Substitutions at the interface between a nanobody and a STAS-like protein

The target was a bacterial STAS-like domain-containing protein, or possibly one domain of it: MMKTFVISDLVGNFAENKDDARDLRVNNLKPLVDKGEKICLDFKGVDSSTQSFIHALISEFFQENGEDSLGVFEFKNCNKAVQTLITTVINYSLE

The starting binder was a nanobody (VHH): QVQLVESGGGLVQAGGSLRLSCAASESISNIKIMGWFRQAPGPEREFVATIVWESGITYYRNSVKGRFTISRDNAKNTVYLQMNNMKPEDTAVYYCAALANPPDSPDTMKTYWGQGTQVTVSS

A model of the two together, with the target as the first chain:
Amino acid sequence: MMKTFVISDLVGNFAENKDDARDLRVNNLKPLVDKGEKICLDFKGVDSSTQSFIHALISEFFQENGEDSLGVFEFKNCNKAVQTLITTVINYSLE
Amino acid sequence: QVQLVESGGGLVQAGGSLRLSCAASESISNIKIMGWFRQAPGPEREFVATIVWESGITYYRNSVKGRFTISRDNAKNTVYLQMNNMKPEDTAVYYCAALANPPDSPDTMKTYWGQGTQVTVSS
């Protein structure tokens, strides 16, 4: 039971606005995670992002749920910059 | 098939030491994060320690700082957990985990889990 979100369809090619990320997290991701569902975040069409966008999108899950969040998320079609941002945010959030 | 293989678990007396290791058994490419989680009797796995593969920066759960040390061998795709001054509350099944690219999917990141190894600390 994996639900896929195509990020560029929701926020455009420049995934940079932290308020958009927070809205996605609260309205779309949190309800699914609370039901125990797995999530694919598909970054096709995302040319660039920021640490603040990625942090707002996923950090709270890792801070609150720890290890369970590593089993919840898969990240697809990430360019190298986006992979680096995701990795950085995950590391800080697992602390 | 991609697998993480843990070894080194077992029974140890309080105050003793144990060393865990975990190796990828096949072609995981571009490991990003690797580390250890544990599940005591109870519902939740908990974070123990992770290492950022490229930089070597380490992170620890507060209750294990100063007692446990995570390290890696890049050439063997292997992570180690040296556990010293062990306490009964360290008793758990220890799981290795890796955030990495699958074979042939350099744009995907997903988490791989080991099967777990039992660690028991007796009084």

The site combined a target strand, E74 to K76, and the loop residues N77 and C78 with a helical surface that included E67, L70 and residues from Q83 to L94. The target's terminal E95 lay just beyond. The binder's CDR3 paired backbone to backbone with the strand and loop, CDR1 and CDR2 met target I90, N91 and E95, and framework F37 rested on target E67 and L70. Numbering runs sequentially along each chain and follows no antibody scheme. Nothing here was measured; structures and outcomes alike are predictions.

The first mutant carried N101H in CDR3, where the asparagine formed a hydrogen bond to target Q83. It was expected to be a weaker binder than the starting design, which remained the running best. Histidine also bonded to Q83, so the contacts did not explain the loss, though the larger ring may have fitted less comfortably.

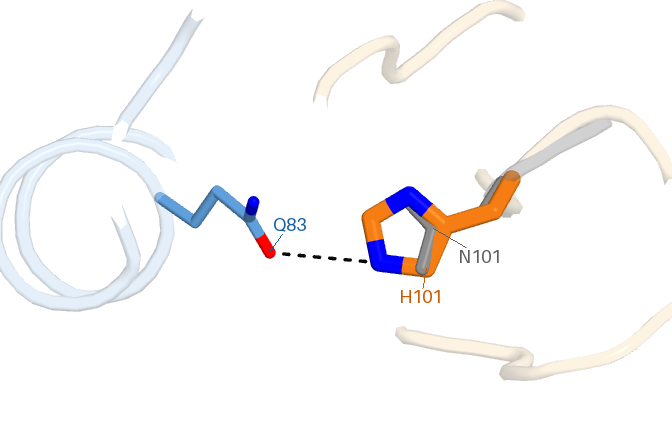
Binder substitution N101H beside target Q83, with the old side chain gray, the new one orange and the target blue. These views use one predicted model apiece and draw its polar contacts as dashes; the description keeps to bonds found in a majority of the models.

The next mutant combined D107F and M109I in CDR3. Binder D107 lay against target N77 and C78 and paired with their backbones, while M109 paired with target F75 and touched F75, Q83 and I86. The result was expected to be a far weaker binder. The backbone bonds all survived and isoleucine kept methionine's partners, although F107 no longer packed against C78. A branched isoleucine may have filled the space less well than flexible methionine, but neither substitution was tested alone.

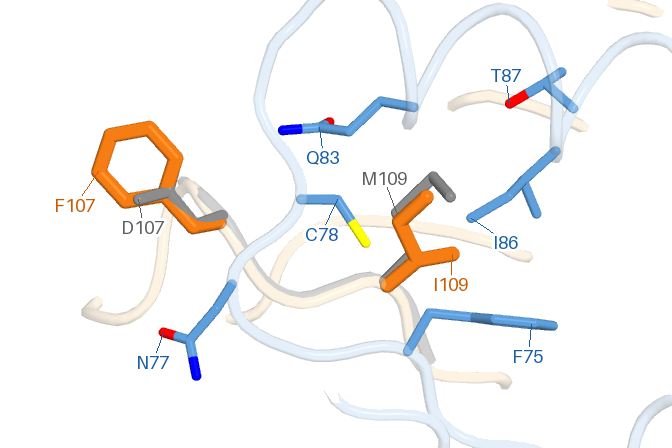
Binder D107F and M109I with target F75, N77, C78, Q83, I86 and T87.

In CDR1, I33L replaced an isoleucine that rested on target I90. Predicted binding was about the same, and the substitution was not kept. Leucine only grazed target T87 and N91, which suggested that the original contact with I90 had contributed little.

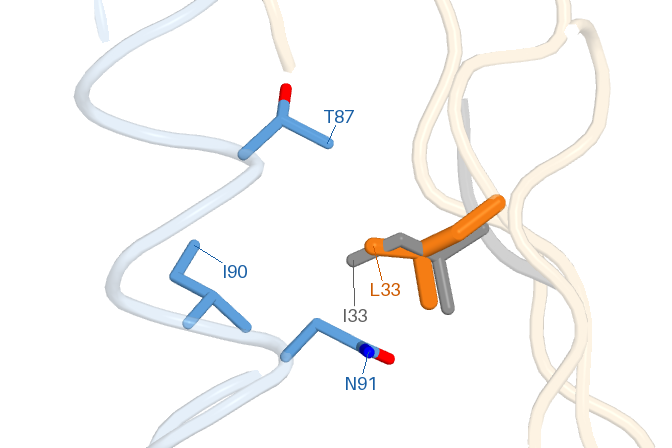
Binder I33L near target T87, I90 and N91.

I33E changed that same neighbor of target I90, together with T50S in CDR2, where threonine just brushed target L94. This mutant was expected to be a much weaker binder. It could not be placed on the target with confidence, so no new contacts could be read. Burying a charge beside the hydrophobic I90 was a plausible cause, although T50S may have shared in the loss.

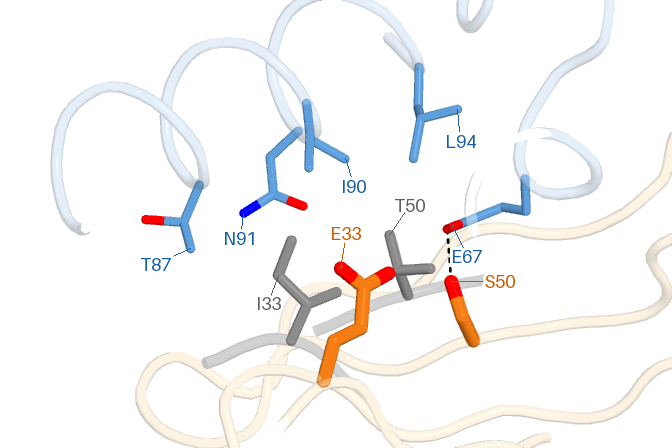
Binder I33E and T50S with target E67, T87, I90, N91 and L94.

Y59R replaced a CDR2 tyrosine that lay against target E95. The mutant was expected to bind about as well as the running best, and tyrosine stayed. Arginine formed a salt bridge with E95 and reached target N91 and Y92, while binder K32 gained a contact with target T87. The cost of ordering and desolvating a long, charged side chain may have offset these additions.

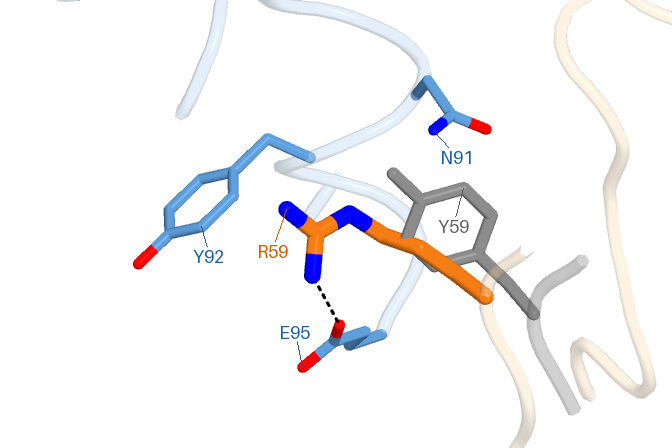
Binder Y59R beside target N91, Y92 and E95.

In CDR3, T111L removed a threonine that both touched target L70 and formed a hydrogen bond to its backbone. A weaker binder was expected. Leucine contacted target F62 and L70, binder F37 and F47 reached target L94, and binder T108 reached target K76, but the hydrogen bond was gone. That one polar interaction seemed to be worth more than the extra packing.

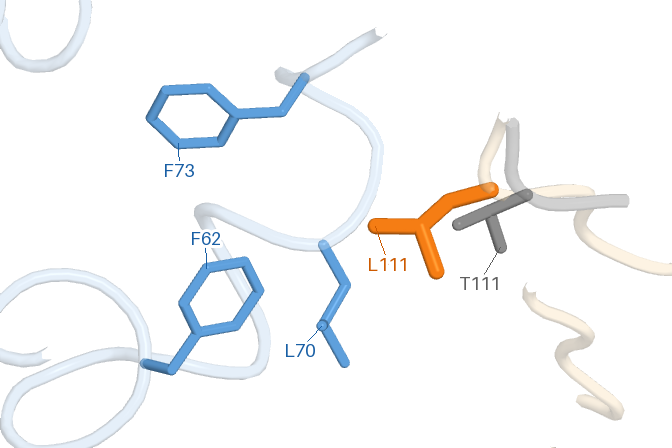
Binder T111L with target F62, L70 and F73.

T111V changed the same partner of target L70 more subtly, since valine has nearly the shape of threonine with a methyl in place of the hydroxyl. This mutant, too, was expected to be a weaker binder. Valine still touched L70 but could not bond to its backbone, which pointed to the hydroxyl as the useful feature.

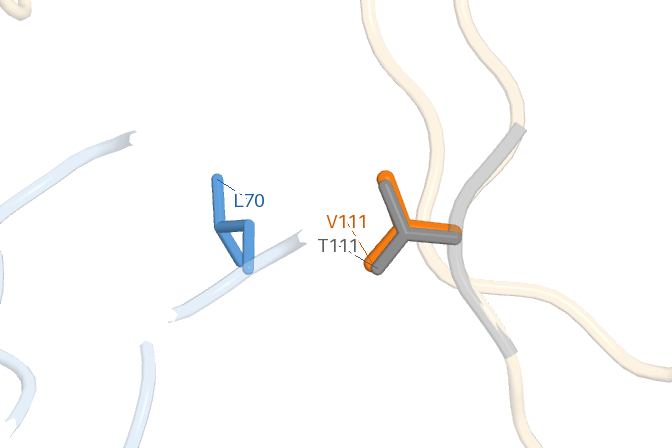
Binder T111V beside target L70.

S55N altered a CDR2 serine that had no consistent contact with the target. Expected binding was essentially unchanged, and the starting design remained the running best. Asparagine found no lasting partner either, probably because the position lay too far from the target.

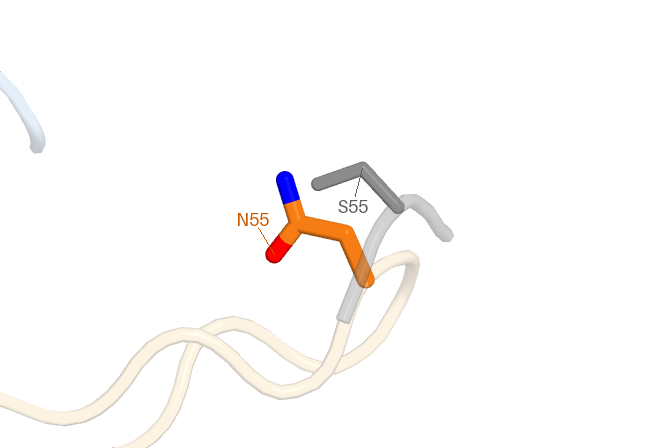
Binder S55N, with no target residue close enough to be drawn.

Y59N put a small amide in place of the ring that touched target E95. This mutant was expected to be a stronger binder and became the running best. Asparagine kept the E95 contact and made hydrogen bonds to target N91, including one to its backbone. An amide can both donate and accept such bonds, which likely accounted for the gain.

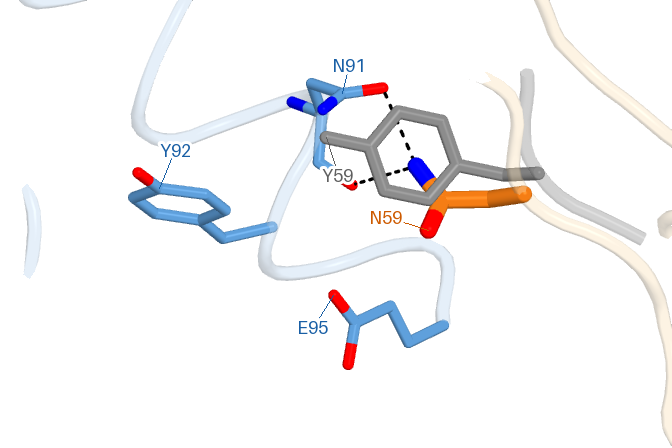
Binder Y59N with target N91, Y92 and E95.

On that background, I33F and T111S were made together. Binder I33 now touched target T87, I90 and N91, and T111 still had its contact and hydrogen bond with target L70. The double mutant was expected to be a stronger binder, and both substitutions were carried forward. Phenylalanine spanned target L70 and I90, and serine preserved both interactions with L70. Binder F37 gained a contact with target L94 and binder F47 with target E95, while binder T50 formed a hydrogen bond to target N91 and N59 lost one. A large ring plausibly suited the two hydrophobic side chains, but the credit could not be divided between the substitutions.

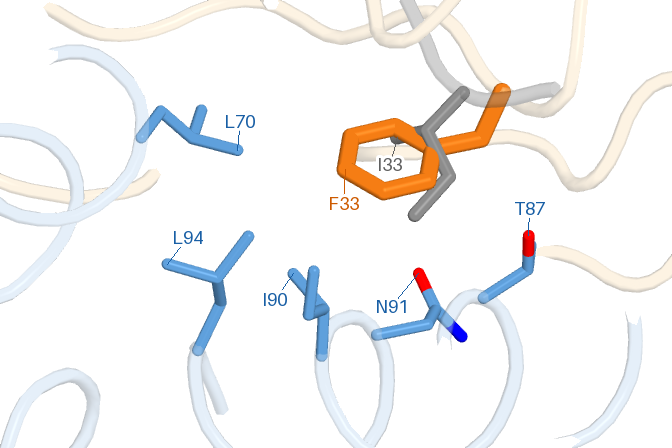
Binder I33F among target L70, T87, I90, N91 and L94.

N59Y then restored tyrosine where the asparagine was touching only target E95. The reversion was expected to be a stronger binder and became the running best. The ring lay against target N91, Y92 and E95, the backbone of binder Y60 bonded to E95, and binder F33 reached N91. Binder K32 and V52 lost their contacts with target T87 and N91, respectively. The preference at position 59 had thus reversed, perhaps because asparagine had little to offer once T50 was bonding to N91.

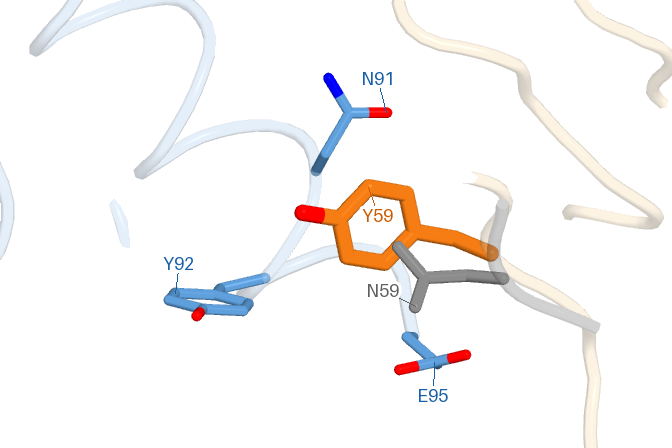
Binder N59Y beside target N91, Y92 and E95.

N101L and K110D were combined in CDR3, where N101 bonded to target Q83 and K110 lay against target E74. A far weaker binder was expected. Leucine touched Q83 without a hydrogen bond, and aspartate brought a negative charge close to E74, although it also formed a salt bridge with target K38. Backbone bonds from binder P106 to target Q83 and from binder D107 to target C78 disappeared. Charge repulsion, the missing amide or both may have unsettled the loop.

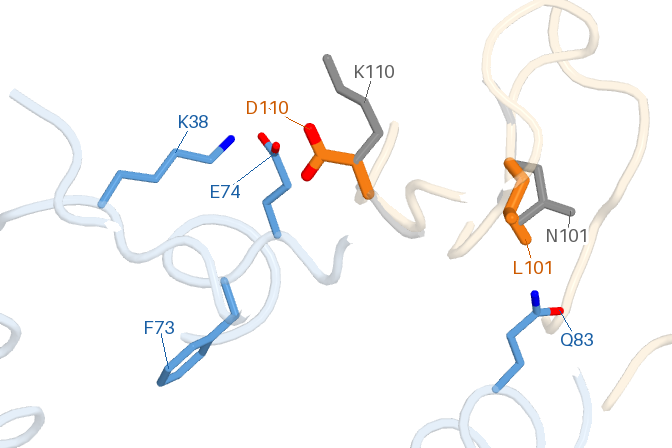
Binder N101L and K110D with target K38, F73, E74 and Q83.

Another mutant paired Y59R with S111D, replacing the tyrosine on target N91, Y92 and E95 and the serine bonded to target L70. It was expected to be a weaker binder than the running best. Arginine bonded to the backbones of target N91 and L94, but binder Y60 lost its bond to E95. Aspartate touched L70 without a hydrogen bond, and binder E44 came near the like-charged target D68. New packing by binder K32 and F33 evidently did not compensate. Losing the hydroxyl fitted the earlier results at 111, though arginine, neutral before, might have been costly on this background.

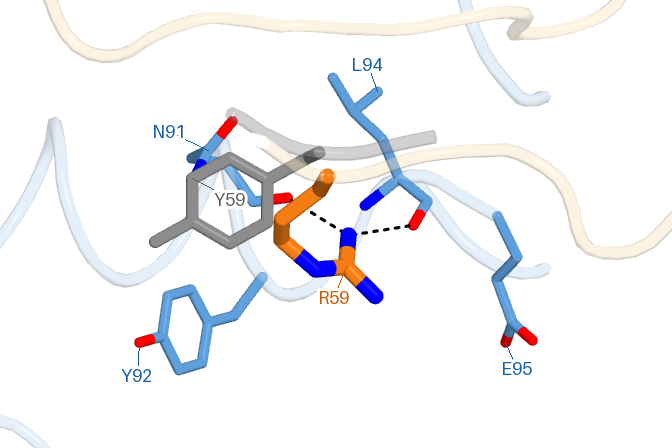
Binder Y59R with target N91, Y92, L94 and E95.

D107S shortened a CDR3 residue that touched target N77 and paired with the backbones of N77 and C78. The mutant was expected to be neither stronger nor weaker to any clear degree, and was not kept. Serine made the same contacts, suggesting that the main chain did the work here.

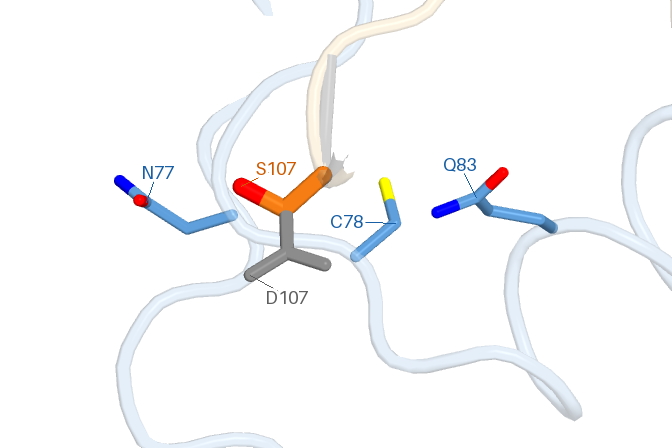
Binder D107S near target N77, C78 and Q83.

Y59V exchanged the ring that covered target N91, Y92 and E95 for a short, branched side chain. This was expected to give a weaker binder. Valine touched only E95, and the bond from binder Y60 to E95 was lost, although binder V52 regained target N91. Valine probably offered neither the reach of tyrosine or arginine nor the hydrogen bonding of asparagine.

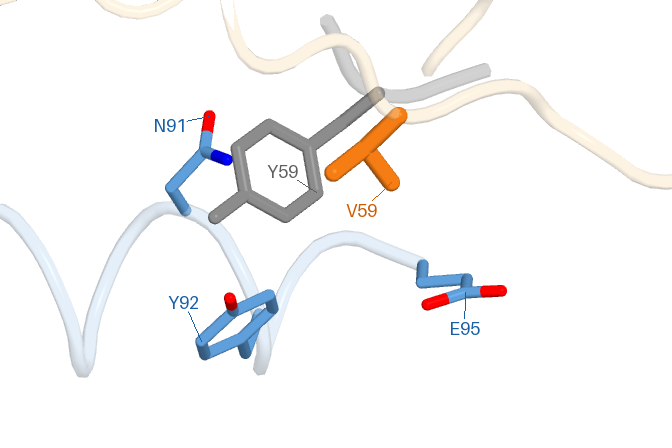
Binder Y59V beside target N91, Y92 and E95.

T58L changed the adjacent CDR2 threonine, which made only glancing contact with target E95. Predicted binding stayed about level, and the running best stood. Leucine was just as peripheral, so its added hydrophobic surface apparently went unused.

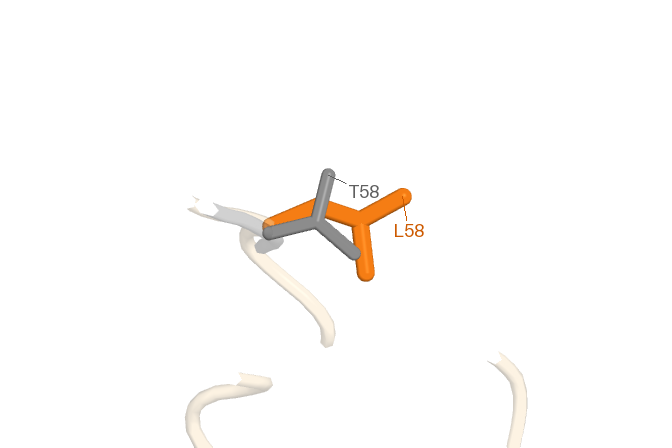
Binder T58L, with no target residue near enough to be shown.

D107Y placed an aromatic side chain on the residue paired with target N77 and C78. The mutant was expected to be a comparable binder, and aspartate was retained. Tyrosine kept the backbone bonds and added packing against C78. Tolerance of both serine and tyrosine hinted that M109I had been the costlier half of its pairing with D107F, although that mutant had a different background.

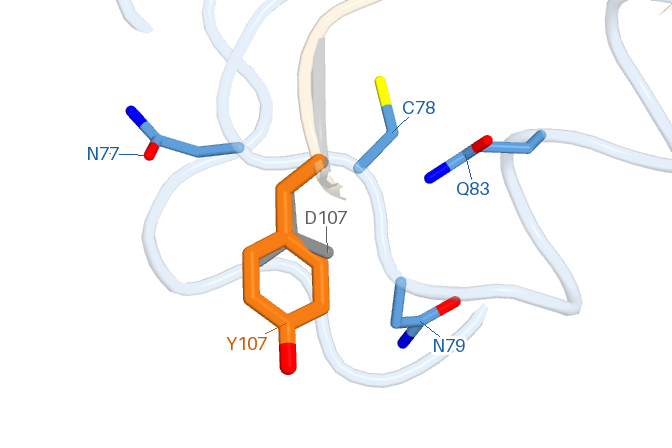
Binder D107Y with target N77, C78, N79 and Q83.

The best design overall was the one reached with the N59Y reversion: QVQLVESGGGLVQAGGSLRLSCAASESISNIKFMGWFRQAPGPEREFVATIVWESGITYYRNSVKGRFTISRDNAKNTVYLQMNNMKPEDTAVYYCAALANPPDSPDTMKSYWGQGTQVTVSS

It differed from the start only by I33F and T111S, yet was expected to be a far stronger binder, and its interface was modelled with confidence.

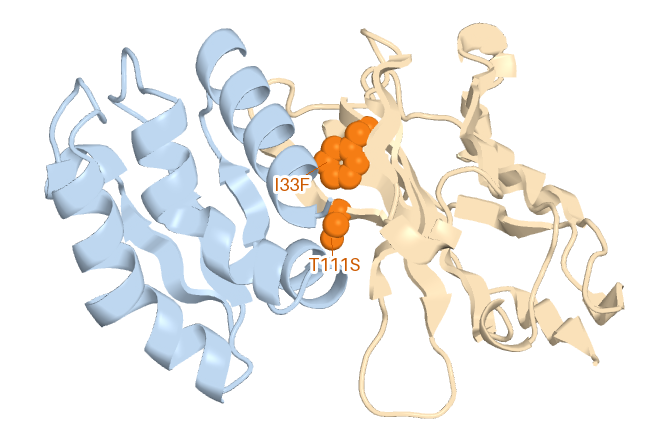
The whole final complex, with the target pale blue, the binder pale orange and the side chains that differ from the start as orange spheres.

For this target, the predictions favored a CDR3 whose backbone paired with target F75, N77 and C78. The side chain at binder position 107 could vary, whereas the best design kept N101 against target Q83, M109 against target F75 and I86, and K110 beside target E74, the latter two supported only by double mutants. Position 111 called for a small hydroxyl side chain to bond to the backbone of target L70. On the helical surface, the predictions favored F33, introduced with S111, across target L70 and I90, and in that setting Y59 over target N91, Y92 and E95, with framework F37 and F47 covering target L94. They argued against removing the hydroxyl at 111, histidine at 101 and valine at 59. Less certainly, because each came with a second substitution, they also disfavored a negative charge at 33 or 110, leucine at 101 and isoleucine at 109.